Biochemist: Which surface does this 65-residue minibinder cover on its target, a DUF7000 domain-containing protein from Enterococcaceae?

Target: MSDNLSQNIKAYQEVVYEKSPVVEAYFELIHFVRKLRTDFTKTTKAYKVGNVSEGYMDFTYFPIFNEELREKKLKYGIVLNHQLMQFELWLMAHNESGKTKYWNQLKNTPWNEEKTEEMKYSVLEAVLEVEPDFNDLDRLSQTIINQCLLEMEAINPYL

Starting binder: MTEFERIADIAYDLEDLAYMFGLRLKSVRERVEKNGGKENPYAVLFEIKTLYKDFARNAEAIMAR

The two are predicted to dock like this:
Amino acid sequence: MSDNLSQNIKAYQEVVYEKSPVVEAYFELIHFVRKLRTDFTKTTKAYKVGNVSEGYMDFTYFPIFNEELREKKLKYGIVLNHQLMQFELWLMAHNESGKTKYWNQLKNTPWNEEKTEEMKYSVLEAVLEVEPDFNDLDRLSQTIINQCLLEMEAINPYL
Amino acid sequence: MTEFERIADIAYDLEDLAYMFGLRLKSVRERVEKNGGKENPYAVLFEIKTLYKDFARNAEAIMAR
Repeated sequence: MSDNLSQNIKAYQEVVYEKSPVVEAYFELIHFVRKLRTDFTKTTKAYKVGNVSEGYMDFTYFPIFNEELREKKLKYGIVLNHQLMQFELWLMAHNESGKTKYWNQLKNTPWNEEKTEEMKYSVLEAVLEVEPDFNDLDRLSQTIINQCLLEMEAINPYL
Repeated sequence: MTEFERIADIAYDLEDLAYMFGLRLKSVRERVEKNGGKENPYAVLFEIKTLYKDFARNAEAIMAR
């Protein structure tokens, strides 16, 4: 057990009080990703989406795929990175064999120039929005989706 | 889409979901193995439980299709 347990419990109390901005922000962030998923389906019919994975205060995302990606056993995801507070596009494989294959295929592409080793969850990542402005959710949603479509257009030829 | 194509899609999506869940668990396990006794065991167990609940909810949604 950590020697600083009492300090950690006190920190917890300071953020979980009724109507805490931290607690409310967490739920609103999850809700926004669900809105983003719905808005994505309204913006394009070129892709299908899967269900939102809420994660554990780390990555909240939903998968994006089409028939071609399915045949290659790949999918994209729009990911909210909670710790960085940014939106990212991940390309993910269906299994470990595919992850190794596509990492080797994609490691020398522009998106992986600064990567020195295989990533935990993905074979390629792009930033969609670095400092999201949550003051206009409809505008933020469309900004993220439009950047996602542009990035997928750039990435798809390498697949 | 034929009924067997739908069943295959369900199984594929469950396979996808299970793989991601496995990667998240591997990440937790490797962190615990590397950090030894510096982790709070109740926090780690809660993290695993939360990941499982997310997995189970999504698995049930796939099965309901």

Structural biologist: It covers a patch of strands and loops, edged by helices. Binder helix 1 runs past the target's R70, K75, H94 and Y121, while helix 2 lies along the loop from V52 to Y56. All structures and binding effects here are computed, not measured.

Biochemist: What do E47→M and N58→W do in helix 2?

Structural biologist: Predicted affinity is lower. M47 still rests on the target's Y56, and W58 spreads over G50, N51, V52 and P63. However, the binder's F46 leaves Y56 and its M20 leaves Y121, so the bulk may disturb packing elsewhere. The starting design remains the parent.

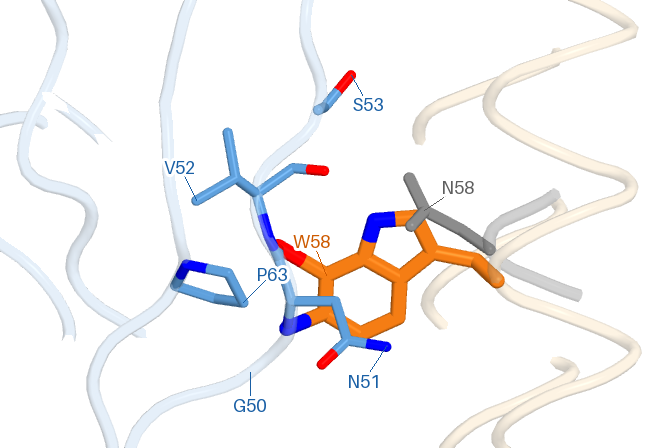
N58→W near target N51, V52 and P63, with the old side chain gray, the new one orange and target residues blue. Throughout, dashed lines are the polar contacts of just the one model drawn; the discussion ignores those that don't recur across predictions.

Biochemist: And D9→N, in helix 1?

Structural biologist: It is predicted to be neutral. Either side chain only grazes the target's R70, so the charge seems to matter little in this parent.

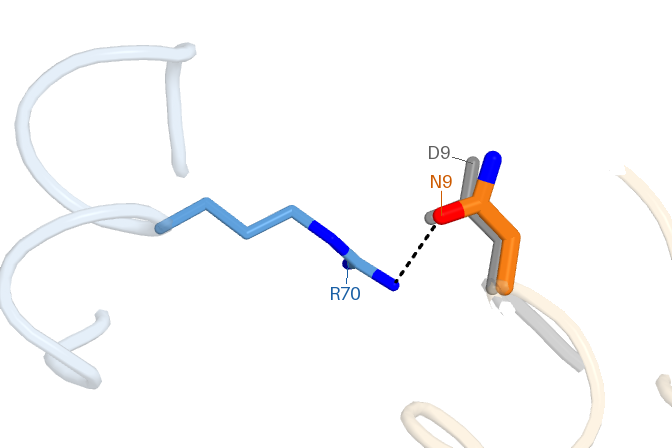
D9→N beside target R70.

Biochemist: What about E15→S, further along?

Structural biologist: That is predicted to be harmless. Serine gives up packing against the target's H94 but still hydrogen-bonds to it, which may suffice.

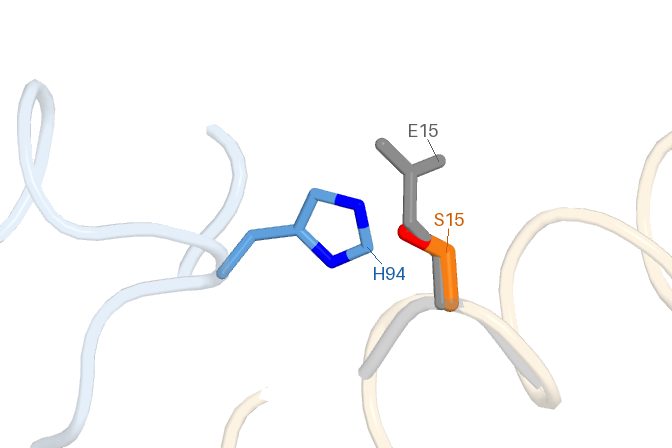
E15→S beside target H94.

Biochemist: Suppose we combine R24→E in helix 1 with R57→M and A61→V in helix 2.

Structural biologist: The mutant is expected to be a weaker binder. R24 forms a salt bridge with the target's D58 and a hydrogen bond to the F59 backbone. Glutamate loses both and brings a like charge toward D58, a plausible though unisolated cause. M57 escapes the target's positive R34 but finds no steady partner, while V61 packs against N51.

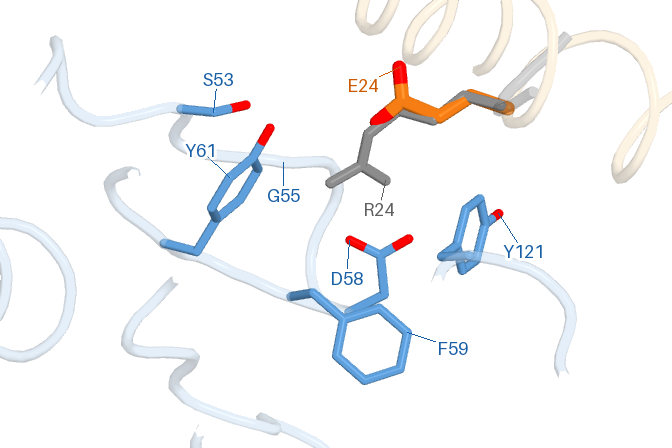
R24→E with target S53, D58, F59 and Y121.

Biochemist: How do D13→W and D16→Q fare in helix 1?

Structural biologist: Predicted affinity is far lower, and no reliable pose emerges. In the parent, D13 pairs with the target's R70, and D16 with K75 and H94. Losing both acids beside this basic patch may be responsible, or tryptophan may not fit.

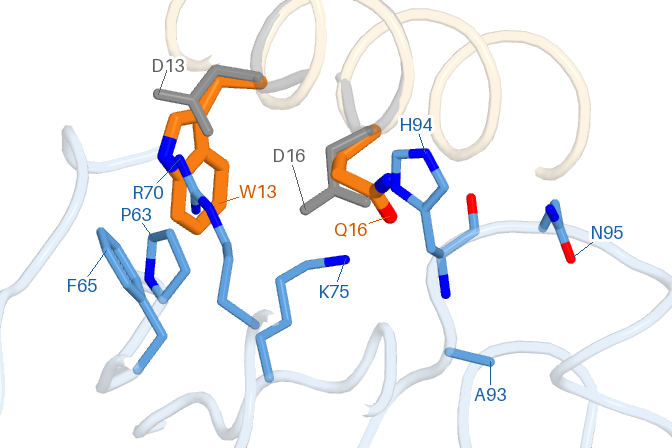
D13→W and D16→Q laid onto the parent's pose, near target R70, K75 and H94.

Biochemist: What about N40→S, in the binder's loop?

Structural biologist: It is predicted to be helpful, and this mutant becomes the parent. Asparagine has no steady target partner and serine merely brushes M1, so the contacts don't explain the gain.

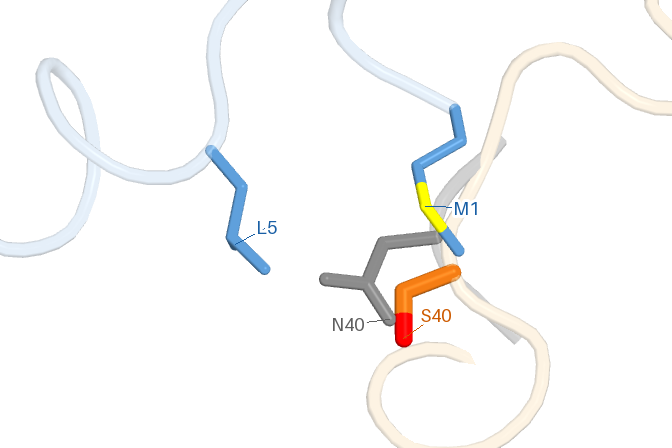
N40→S near target M1 and L5.

Biochemist: And D16→L alone?

Structural biologist: That is expected to reduce affinity sharply. Leucine packs against the target's K75, M92 and H94, and the binder's Y12 reaches F65. But D16's salt bridge to K75 and hydrogen bond to H94 disappear, as do binder D13's bridge to R70 and D54's bond to the G55 backbone. Here, nonpolar packing apparently fails to repay the polar losses.

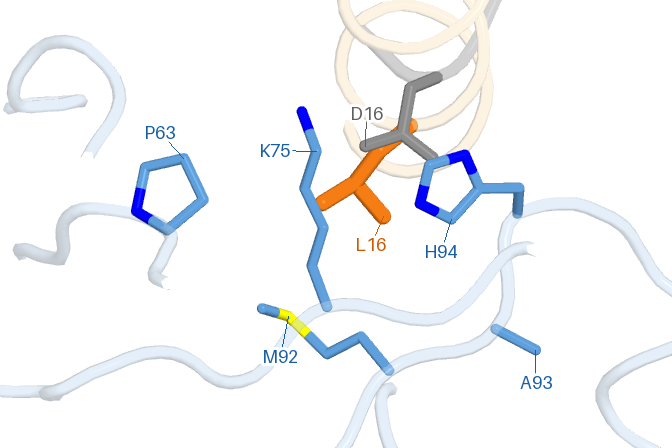
D16→L among target K75, M92 and H94.

Biochemist: What if D16→L comes with F4→A in helix 1 and E60→D in helix 2?

Structural biologist: Together they are predicted to be neutral, so the parent stays. Leucine makes much the same trade, although binder D54 loses no bond this time. Positions 4 and 60 have no steady target contact, so any compensation is presumably indirect.

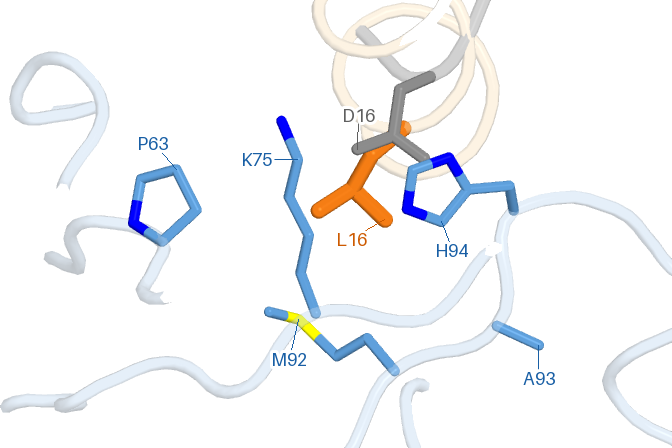
D16→L with target P63, K75, M92 and H94.

Biochemist: How about D9→E, with K38→E and S40→N in the loop?

Structural biologist: The combination is predicted to be deleterious. In this parent, D9 forms a salt bridge with the target's R70, and K38 makes a backbone hydrogen bond with M1. Both vanish, even though glutamate keeps the charge at 9. The mutant also undoes the helpful serine, so the blame can't be assigned.

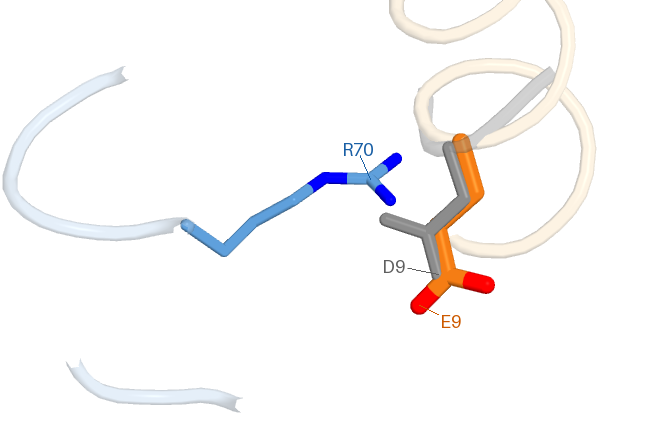
D9→E beside target R70.

Biochemist: And D16→L with only E60→D?

Structural biologist: This is expected to be a much weaker binder. Leucine again reaches the target's M92, while the bridges to K75 and R70 and the bond to G55 go. The neutral triple mutant differs only by F4→A, which suggests that alanine offsets the cost.

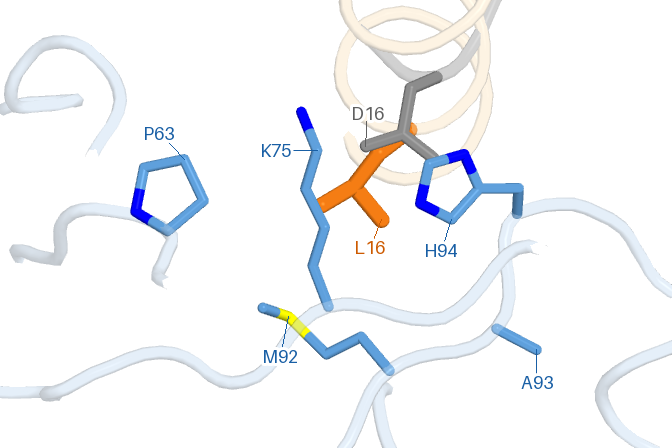
D16→L near target M92, A93 and H94.

Biochemist: What happens when D16→L joins K38→R in the loop and E47→V in helix 2?

Structural biologist: Predicted affinity is higher, and all three carry forward into the new parent. L16 packs as before, and the binder's Y12 gains the target's F65, L74 and K75. R38 loses the backbone bond to M1. V47 replaces an acid against Y56, and a nonpolar side chain may suit that ring, though methionine appeared here in a weaker mutant. Leucine's value evidently depends on its companions, and neither earns the credit alone.

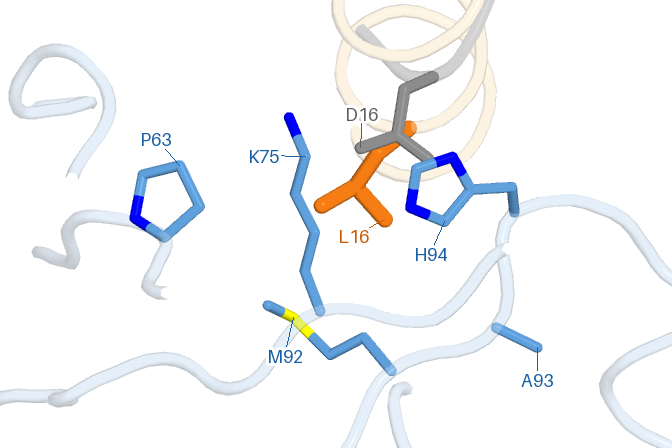
D16→L beside target K75, M92, A93 and H94.

Biochemist: What does E60→D do by itself?

Structural biologist: It is predicted to be harmless. Neither acid steadily touches the target, and the binder's S27 loses its hydrogen bond to K120 without apparent cost.

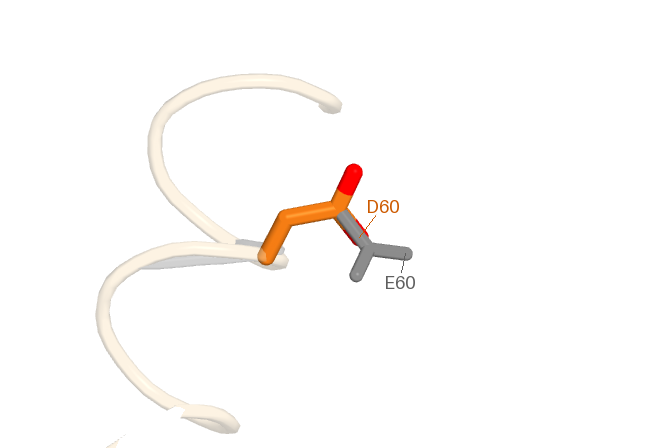
E60→D, with no target residue close enough to draw.

Biochemist: And L45→I, also in helix 2?

Structural biologist: Predicted affinity is essentially unchanged. One hydrophobic side chain replaces a similar one, and neither engages the target.

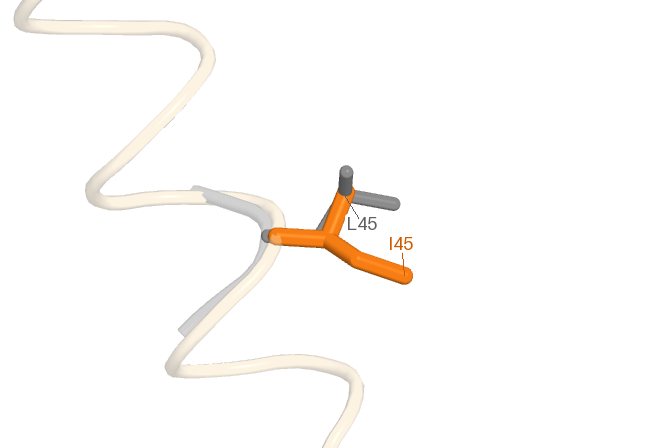
L45→I, with no target residue near enough to show.

Biochemist: What about Y12→F, E15→M and Y19→F in helix 1?

Structural biologist: They are predicted to be very harmful. Without its hydroxyl, residue 12 loses the hydrogen bond to the target's L74 backbone, and it also leaves F65. F19 keeps its packing but loses the bond to E96, and M15 cannot form the salt bridge that E15 now makes with K73. These polar groups probably matter collectively, but their shares are unknown.

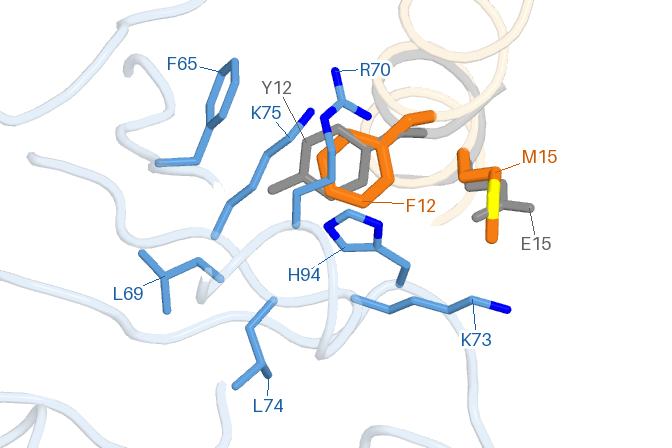
Y12→F and E15→M with target F65, K73, L74 and H94.

Biochemist: How do F4→A in helix 1 and M63→L in helix 2 fare?

Structural biologist: The pair is expected to enhance affinity, giving a new parent. Neither position steadily touches the target, so contacts offer no explanation. F4→A also seemed helpful earlier, but here it can't be separated from M63→L.

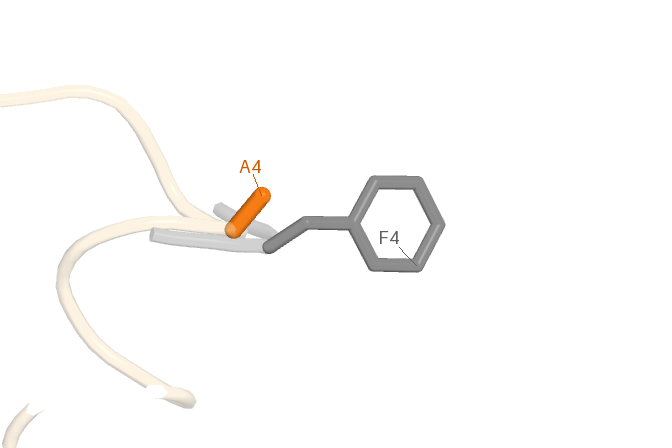
F4→A, with no target residue close enough to draw.

Biochemist: And D13→S in helix 1 with F46→Y in helix 2?

Structural biologist: Predicted affinity is much lower. D13 now forms a salt bridge with the target's K75, which serine only skims. Y46 still lies against Y56, but binder M20 leaves W90, S27 leaves Y121 and L51 leaves G55. With D16 already gone, K75 may need this acid, though the added hydroxyl could also contribute.

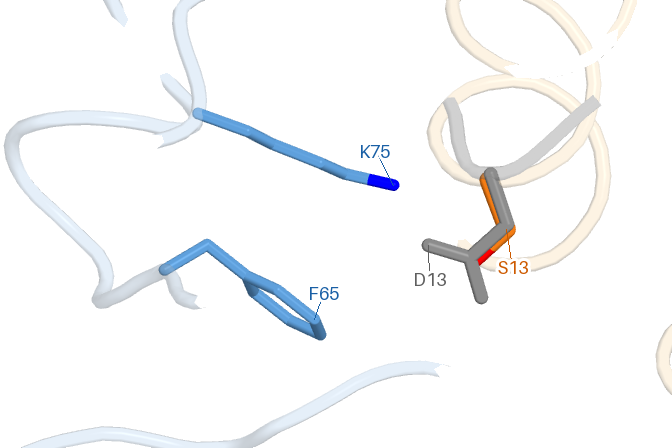
D13→S near target F65 and K75.

Biochemist: Which design comes out best overall?

Structural biologist: The one carrying F4→A, D16→L, K38→R, N40→S, E47→V and M63→L. It is expected to be a far stronger binder than the start, with a confidently modelled interface.

Final binder: MTEAERIADIAYDLELLAYMFGLRLKSVRERVEKNGGRESPYAVLFVIKTLYKDFARNAEAILAR

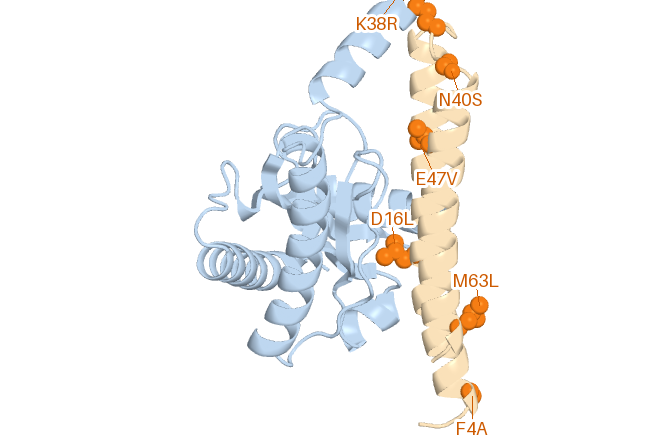
The final complex, with the target pale blue, the binder pale orange and side chains differing from the start as orange spheres.

Biochemist: So what does this target want from a binder?

Structural biologist: The predictions favor acids at binder positions 9, 13 and 15, facing the target's R70, K75 and K73, although the charges at 9 and 15 were dispensable in the starting design. They favor tyrosines at 12 and 19 that both pack and hydrogen-bond on either side of H94, methionine at 20 against W90 and M92, and arginine at 24 for D58. On helix 2, F46, V47 and T50 cover Y56, while the polar D54 and N58 bond to the target's loop backbone. Serine at 40 and probably alanine at 4 help for unexplained reasons.

Leucine at 16 is favored only with suitable companions. The predictions argue against introducing it alone, and against combinations that remove the acid at 13, reverse the charge at 24, put tryptophan at 58 or strip the tyrosine hydroxyls.